# Interface edits in a minibinder designed against SsrA-binding protein

## The starting design and its site

The starting design was a 70-residue, three-helix minibinder modelled against SsrA-binding protein from Candidatus Saccharibacteria.

Target: MVKKRPEPPSIVNRRAFYDYHVQTQNELTAGMVLSGAEVRAIRDGRANLKGAFVSVKNDELWLNNASLSLRASGPGNDITVDSRPRKLLASKKQISDLIKAKQSGLTIVPIKILAGGRYIKAVIAPAKGKKTYDKRQVLKKRAEMRDIRQADKLRRKATT

Starting binder: PPAEDFTRAEIRALLAAAADMLGIDGEGESLDDFTDSVLRSFLRLQLPGLDADDDAAFRAVLDRMREAAQ

Co-folded model of the target and the binder:
């Protein structure tokens, strides 16, 4: 049997779990308002969710900074990268829950785009950034190592 | 087009599309769980010929969908 990659069922945001503590228990799935070209790009796997986030404005959900590589029909056409906001379609309760999460200081991030169904949907979740916590721990370790080197330098003074 | 121009079969197809796209497929959610903004965007996608700014046409189709969902 020839090993053939199946049509991708989803486009994963590989940065989501690296950059954030994602609340997977609070994931939700929302519809997406897309043009035909955008649907084709997503089904072809020509999307990048790195750095994408969901904003709420006037009780509406918007997926921002999701880059889609749009091509005209046919080979050799120019590639246009489009990162404009795209409306998400969710229930009143889902939107309300996400507003509360944002008010508590969380970020809403896309986890993946489900490309396999009749309608393309986004899985999104509240998340808390790791980068600030990781930076603090790295700075602590650097300070600790600097103190160790300084103590070793003073001990070695007697050998010079 | 006016809501009266849609057959009952077409209205039920819109309900099936809403169930799929919005996730109201028997999970206890109904059209009333969604804002007019979301429902207007949904109908604009399903009915490209619908004048998206025609509030009367939007509400008439939505009312028929609500009636048929009962």
């Amino acid at each position: 049997m020839v090993k053939k990659r199946p049509e991708p069922p989803s486009i994963v945001n590989r940065r989501a779990f690296y950059d954030y503590h994602v609340q997977t228990q609070n994931e939700l799935t929302a519809g997406m308002v897309l043009s035909g070209a955008e649907v084709r790009a997503i089904r072809d796997g020509r999307a990048n969710l790195k750095g994408a986030f969901v904003s709420v404005k006037n009780d509406e959900l918007w997926l921002n900074n999701a880059s889609l590589s749009l091509r005209a029909s046919g080979p050799g056409n120019d590639i246009t990268v489009d990162s404009r906001p795209r409306k998400l379609l969710a229930s009143k309760k889902q939107i309300s829950d996400l507003i509360k999460a944002k008010q508590s200081g969380l970020t809403i991030v896309p986890i993946k785009i489900l490309a396999g169904g009749r309608y393309i949907k986004a899985v999104i979740a509240p998340a808390k950034g790791k980068k600030t916590y990781d930076k603090r721990q790295v700075l602590k370790k650097r300070a600790e190592m600097r103190d160790i080197r300084q103590a070793d330098k003073l001990r070695r003074k007697a050998t010079t | 087009p006016p809501a009266e121009d849609f057959t009952r079969a077409e209205i039920r197809a819109l309900l099936a599309a809403a169930a799929d796209m919005l996730g109201i497929d028997g999970e206890g959610e109904s059209l009333d769980d969604f804002t007019d903004s979301v429902l207007r965007s949904f109908l604009r996608l399903q009915l490209p010929g619908l004048d998206a700014d025609d509030d009367a046409a939007f509400r008439a189709v939505l009312d028929r969908m609500r009636e048929a969902a009962q």

All structures and binding effects described here were computed from predicted interfaces, and none was measured. Residues belong to the binder unless marked as the target's.

Helices 1 and 2 converged on target Leu89, a strand residue covered by Met21, Leu22 and Val38. Asp20, Met21 and Gln46 lay against target Tyr119, Asp20 formed a salt bridge with target Lys121, and Leu45 rested on target Val33. The loop from Asp32 to Thr35 followed target Ala90, Ser91 and Lys92. Ser37 and Ser41 hydrogen-bonded to target Lys87, and Ser37 also to target Glu60. Each step edited the best design so far, called the reference, and was compared with it.

## The connecting loop and helix 1

Step 1 evaluated Thr35→Leu, and the result was predicted to bind far more loosely than the reference. Thr35 had rested against target Lys92, whereas the variant could not be placed reliably. A larger, nonpolar side chain may have been ill suited to a loop position beside a charged residue. Threonine was kept.

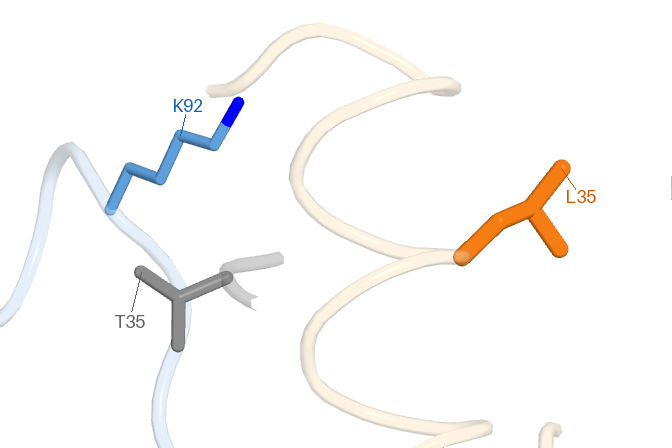
Thr35→Leu near target Lys92, overlaid on the reference pose, with the old side chain gray, the new one orange and target residues blue. In every panel, a dashed line is a polar contact in that particular model; the discussion ignores those that don't recur across predictions.

In step 2, the combination of Met21→Gln, Leu22→Val and Glu29→Tyr hurt predicted binding severely. Gln21 and Val22 still met target Leu89, and Gln21 target Tyr119, while position 29 lost a glancing contact with target Ser91. A polar amide and a shorter branch plausibly covered the hydrophobic patch less well, although no edit was isolated. The reference stood.

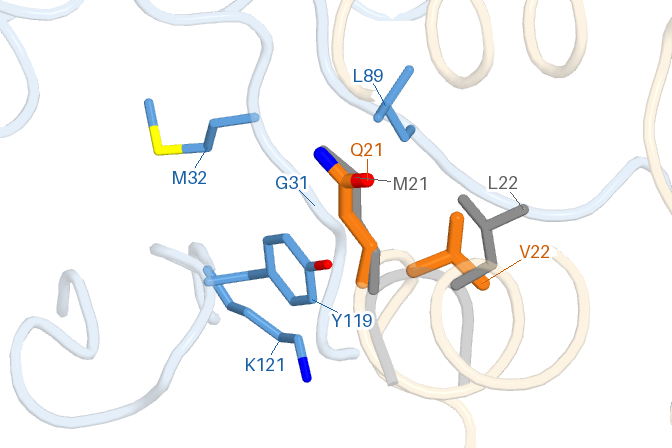
Met21→Gln and Leu22→Val near target Leu89, Tyr119 and Lys121.

With Ala17→Lys, Asp33→Pro and Gln46→Leu introduced in step 3, predicted affinity fell sharply. No dependable pose emerged, and the edits were dropped. Proline lacks an amide hydrogen and restricts the backbone, so it may have disrupted the main-chain hydrogen bond between Asp33 and target Lys92. In addition, leucine could not reproduce the Gln46 hydrogen bond to target Tyr119, and Lys17 added positive charge near a basic surface.

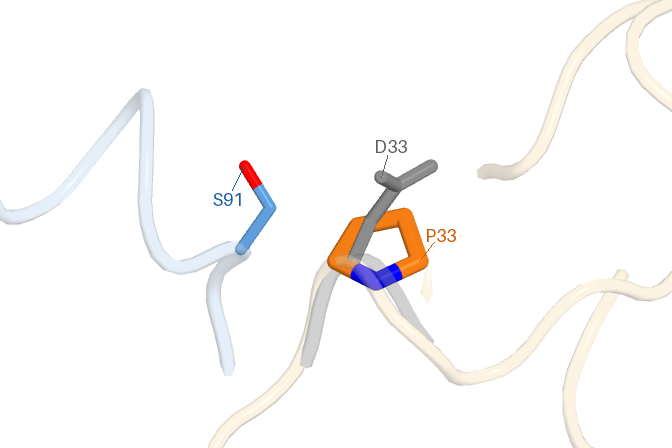
Asp33→Pro beside target Ser91.

The step 4 variant, with Glu29→Asp, Phe34→Asn and Gln46→Leu, was seemingly a much weaker binder when modelled with the target. Its placement was uncertain, and it was discarded. It lacked both the Phe34 ring that had covered target Ala90 and Ser91 and the Gln46 amide that had bonded to target Tyr119. Either loss could have contributed.

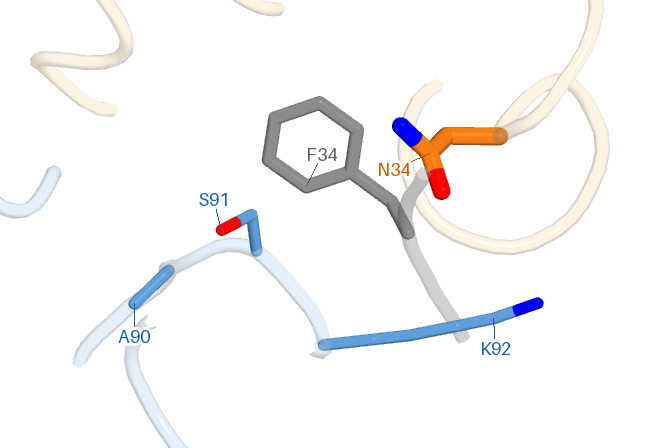
Phe34→Asn overlaid on the reference pose, with target Ala90, Ser91 and Lys92.

Taken on its own in step 5, Ala17→Ser appeared to favor binding in the model. Ala17, in helix 1, had only grazed target Tyr119, whereas serine hydrogen-bonded to it. The hydroxyl presumably offered a polar partner at little cost in bulk. This variant became the reference.

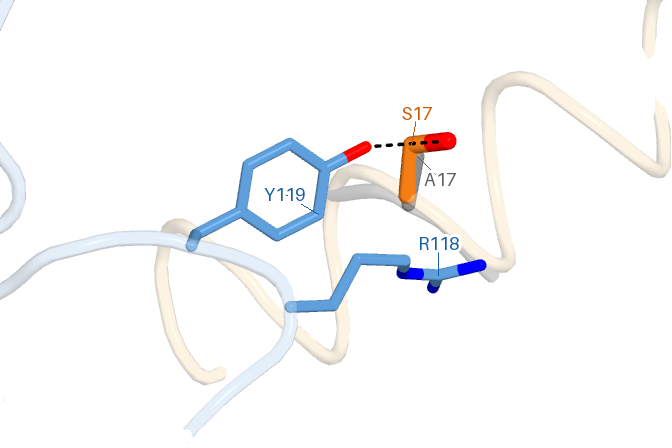
Ala17→Ser beside target Arg118 and Tyr119.

## The polar contacts and the supporting scaffold

The edit evaluated in step 6 was Ala52→Pro, which gave a far looser predicted binder than the reference. Neither residue made lasting contact with the target, so the contacts did not explain the result. Proline may have strained the loop leading to helix 3. Alanine was retained.

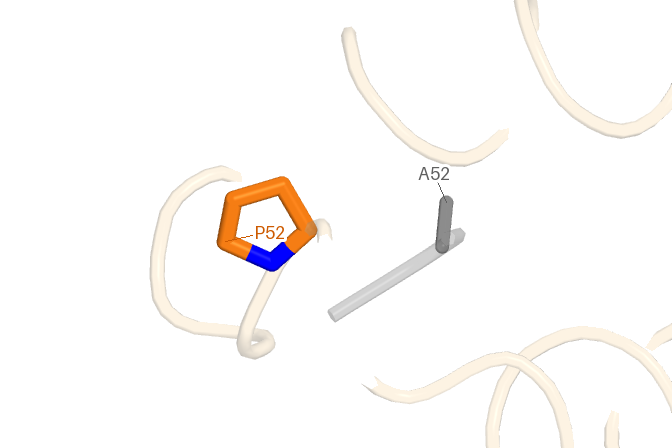
Ala52→Pro, with the earlier binder overlaid on the new pose and no target residue close enough to draw.

In step 7, the set Asp20→Ile, Asp32→Glu and Ser41→Gln greatly hurt computed binding. In the reference, Asp20 had contacted target Tyr119 and Lys121 and formed a salt bridge with target Arg118, while Asp32 and Ser41 had hydrogen-bonded to target Lys92 and Lys87, respectively. The variant had no trustworthy pose and was set aside. Lost charge at position 20 and crowding at position 41 were both possible causes.

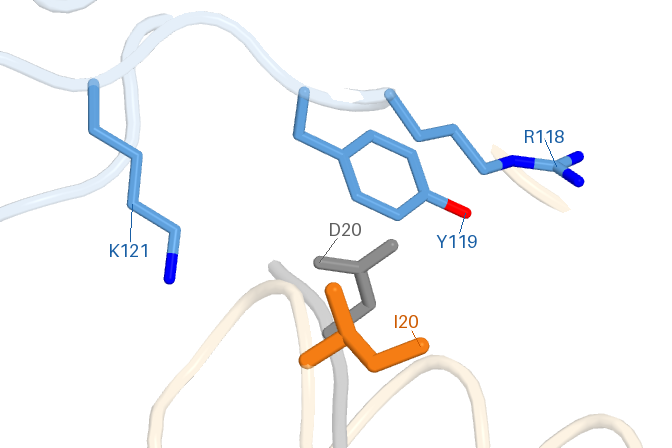
Asp20→Ile with target Arg118, Tyr119 and Lys121.

With Thr35→Ser, Gln46→Asn and Asp63→Ala introduced in step 8, predicted affinity rose. Asn46 kept the hydrogen bond to target Tyr119 and also lay against it, which Gln46 had not done in the current reference. Ser35 touched target Lys92 more lightly than threonine had, and position 63 in helix 3 remained outside the interface. The shorter amide may have fitted more snugly, but the contributions were not separated. All three edits were carried forward.

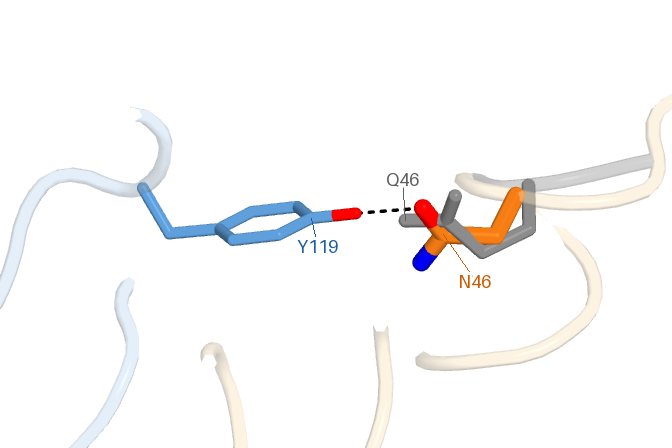
Gln46→Asn beside target Tyr119.

Modelled in complex, the step 9 variant bearing Ser17→Thr, Glu29→Gly and Leu45→Ala was seemingly a weaker binder. Thr17 kept the hydrogen bond to target Tyr119 but lacked one that Ser17 had also made to target Arg118. Ala45 scarcely reached target Val33, and position 29 stayed out of contact. Elsewhere, Asn46 disengaged from target Tyr119 and Ser37 lost its backbone hydrogen bond to target Lys87, suggesting that helix 2 was less well seated. The reference was unchanged.

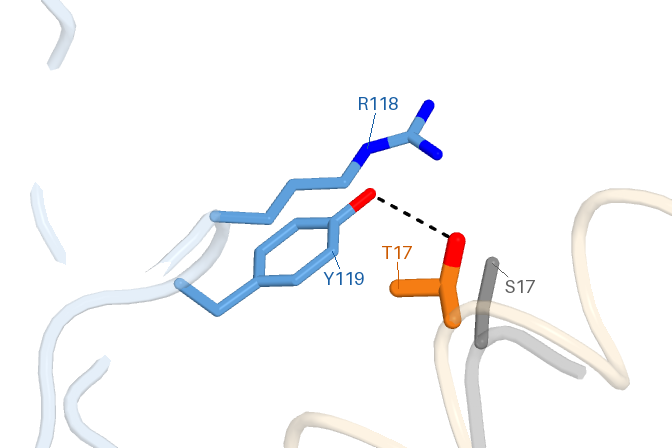
Ser17→Thr beside target Arg118 and Tyr119.

Taken as a set in step 10, Glu29→Ala, Val61→Ile and Arg66→Val appeared neutral for predicted binding. None of these loop and helix 3 positions engaged the target consistently before or after, which probably explained the tolerance. The edits were not adopted.

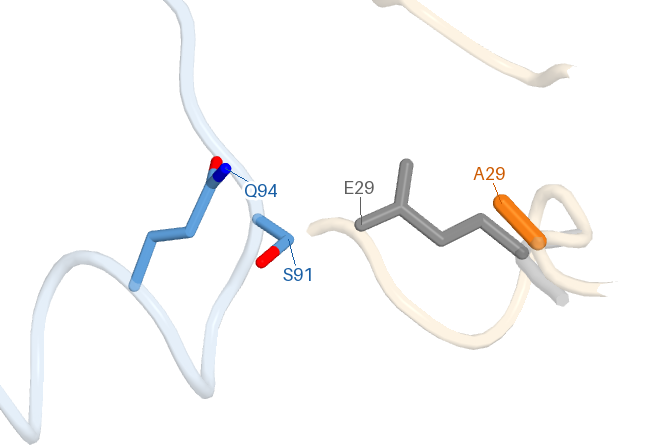
Glu29→Ala with target Ser91 and Gln94.

## The hydrophobic centre and its surroundings

Step 11 examined Val38→Glu, and the resulting design was predicted to bind far more loosely. Val38, in helix 2, had pressed against target Leu89, whereas the variant found no convincing placement. Burying a carboxylate against leucine would cost hydration without supplying a countercharge, a likely reason for the loss. Valine stayed.

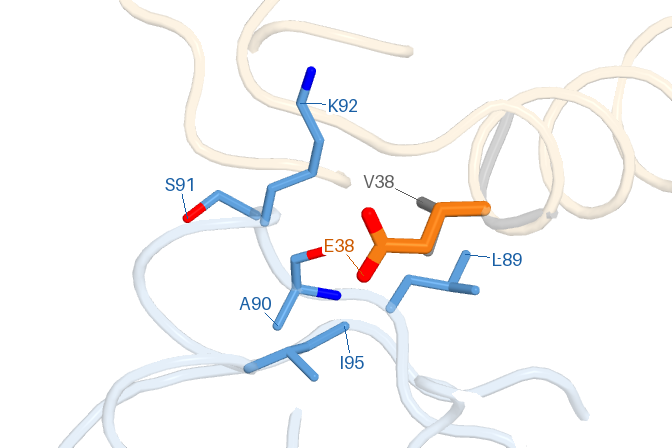
Val38→Glu overlaid on the reference pose, near target Leu89, Ala90 and Ile95.

In step 12, the combined Ser17→Arg, Asp20→Glu and Phe34→Met edits hurt modelled binding badly. The pose became unreliable, and none was kept. Ser17 and Asp20 had together engaged target Arg118, Tyr119 and Lys121. Arginine may have been repelled there, and glutamate may have carried its charge too far. Flexible methionine may also have covered target Ala90 and Ser91 less well than the flat ring.

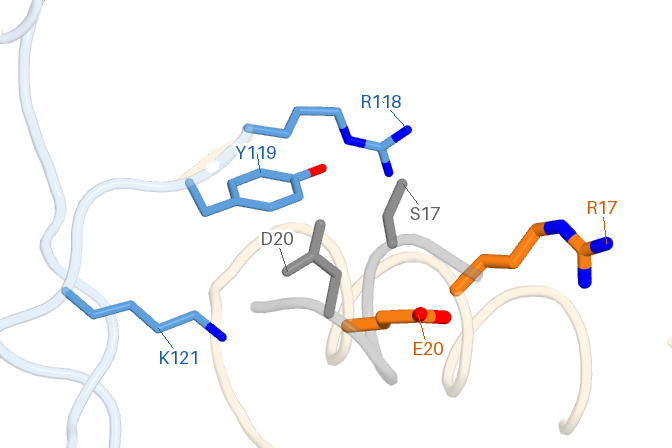
Asp20→Glu and Ser17→Arg overlaid on the reference pose, with target Arg118, Tyr119 and Lys121.

With Thr7→Ser, Leu50→Phe and Leu62→Met introduced in step 13, predicted affinity held steady. These positions, two in loops and one in helix 3, had no persistent target contact in either design, and each edit preserved polar or hydrophobic character. The reference remained in place.

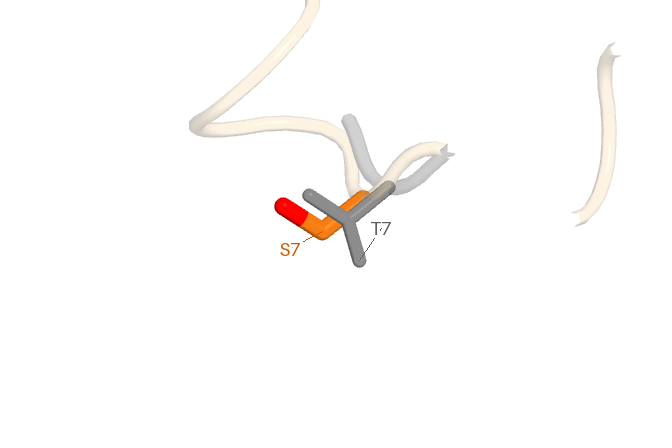
Thr7→Ser, with no target residue near enough to draw.

The step 14 variant, with Gly23→Asn, Leu45→Val and Leu50→Phe, was seemingly a stronger binder in the modelled complex. Gly23, just beyond helix 1, had made no stable contact. Asn23 hydrogen-bonded to the backbone of target Thr29 and to target Lys121, and also leaned on that lysine. Val45 preserved the contact with target Val33, while Phe50 stayed outside the interface. An amide able both to donate and to accept hydrogen bonds offered a plausible explanation, but Asn23 was not tested alone. All three edits entered the reference.

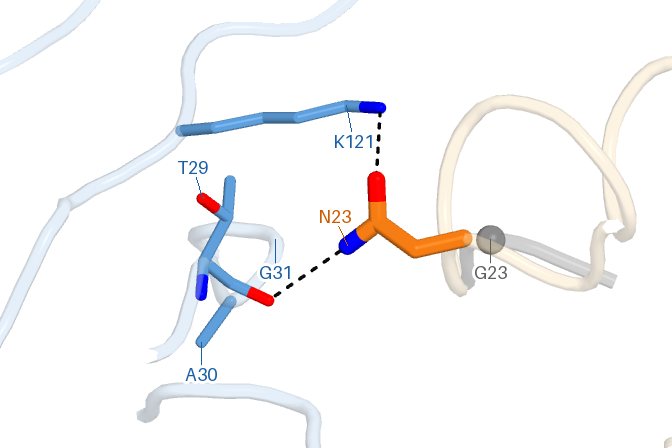
Gly23→Asn with target Thr29, Ala30, Gly31 and Lys121.

Taken alone in step 15, Val38→Thr appeared binding-neutral in the prediction. Threonine met target Leu89 as valine had. Given the result with glutamate, the site seemed to tolerate some polarity in a side chain that remained compact and uncharged. Val38 was retained.

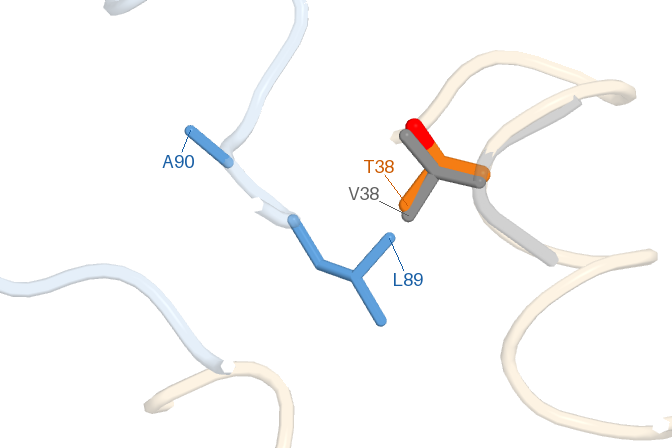
Val38→Thr beside target Leu89 and Ala90.

## Helix 1 against target Tyr119 and Lys121

Step 16 evaluated Asp20→Ile, Met21→Phe and Asn23→Lys, which produced a far looser predicted binder. Ile20 kept its contact with target Tyr119 and the backbone hydrogen bond to target Lys121, but the salt bridge was gone. Lys23 lost both asparagine hydrogen bonds and only brushed target Lys121. Phe21 additionally reached target Gly31 and Ile24 met target Thr29, while Ser17 no longer rested on target Tyr119. The added packing apparently did not offset the polar losses, and the bulkier ring may itself have been unfavorable. The edits were rejected.

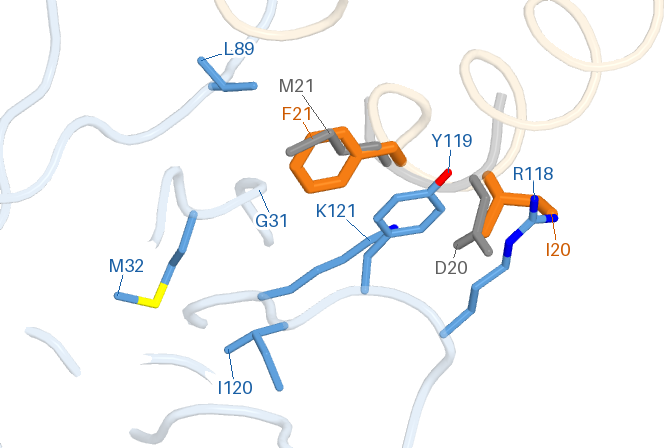
Met21→Phe and Asp20→Ile near target Gly31, Leu89, Tyr119 and Lys121.

In step 17, the Ser17→Ala edit was neutral for predicted binding. Alanine still lay against target Tyr119 but gave up the hydrogen bonds to it and to target Arg118. The hydroxyl that had helped in step 5 thus seemed dispensable here, perhaps because contacts acquired since then held helix 1 in place. Serine stayed in the reference.

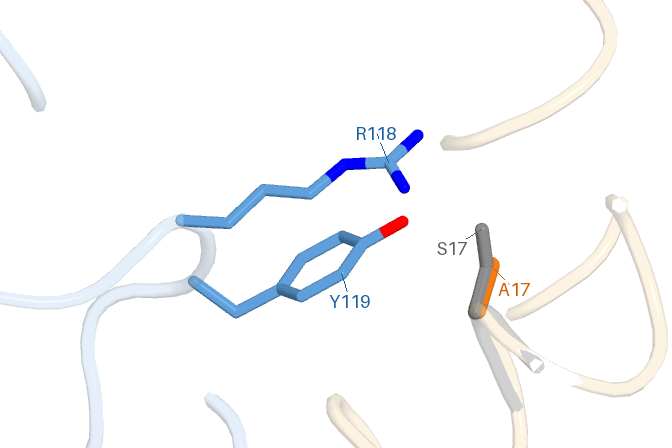
Ser17→Ala beside target Arg118 and Tyr119.

With Met21→Trp introduced in step 18, predicted affinity fell steeply. Tryptophan kept the contacts with target Leu89 and Tyr119 and added target Gly31, Met32 and Val33. However, Ser41 no longer lay against target Lys87, nor Val45 against target Val33. The large indole probably wedged helix 2 away, gaining local contact at its neighbors' expense. Methionine was kept.

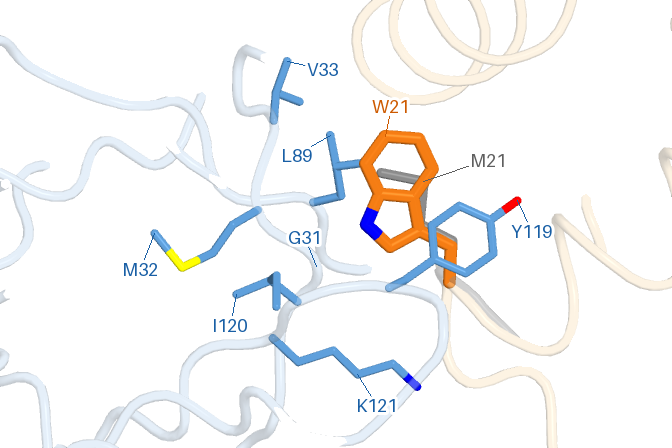
Met21→Trp near target Gly31, Met32, Val33, Leu89 and Tyr119.

## The interface as a whole

The best design was that of step 14, predicted to bind far better than the start and with a confidently modelled interface. It carried Ala17→Ser, Gly23→Asn, Thr35→Ser, Leu45→Val, Gln46→Asn, Leu50→Phe and Asp63→Ala.

Final binder: PPAEDFTRAEIRALLASAADMLNIDGEGESLDDFSDSVLRSFLRVNLPGFDADDDAAFRAVLARMREAAQ

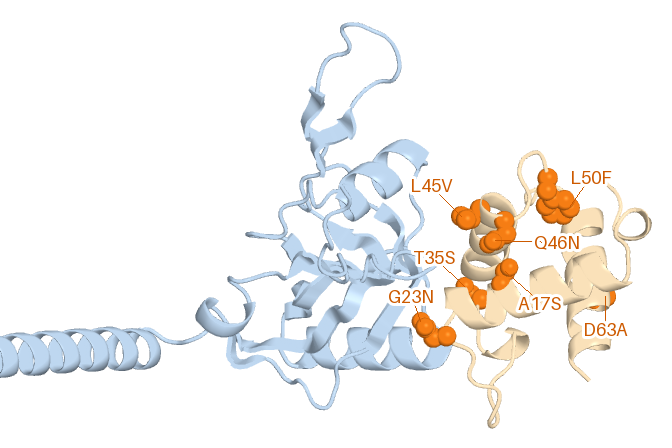
The final complex, with the target pale blue, the binder pale orange and side chains differing from the start as orange spheres.

The predictions favored moderately sized, uncharged side chains over target Leu89: Met21, Leu22 and either valine or threonine at position 38. Beside this centre, the favored designs placed Phe34 over target Ala90 and Ser91, and leucine or valine at position 45 against target Val33.

Around the rim, they favored short polar residues: Asp20 and Asn23 at target Lys121, Asn46 at target Tyr119, and Ser37 and Ser41 at target Lys87. Position 17 suited a small residue, with the benefit of serine depending on context. Along target Lys92, the preferred loop kept the backbone hydrogen bonds of positions 32 and 33 and had serine or threonine at position 35. Many of these preferences rested on grouped edits or on contacts alone.

The clearest choices to avoid, each predicted from a single edit, were tryptophan at position 21, leucine at 35, glutamate at 38 and proline at 52. Grouped edits also argued against proline at position 33, replacing Asp20 or Phe34, and adding positive charge beside target Arg118 and Lys121.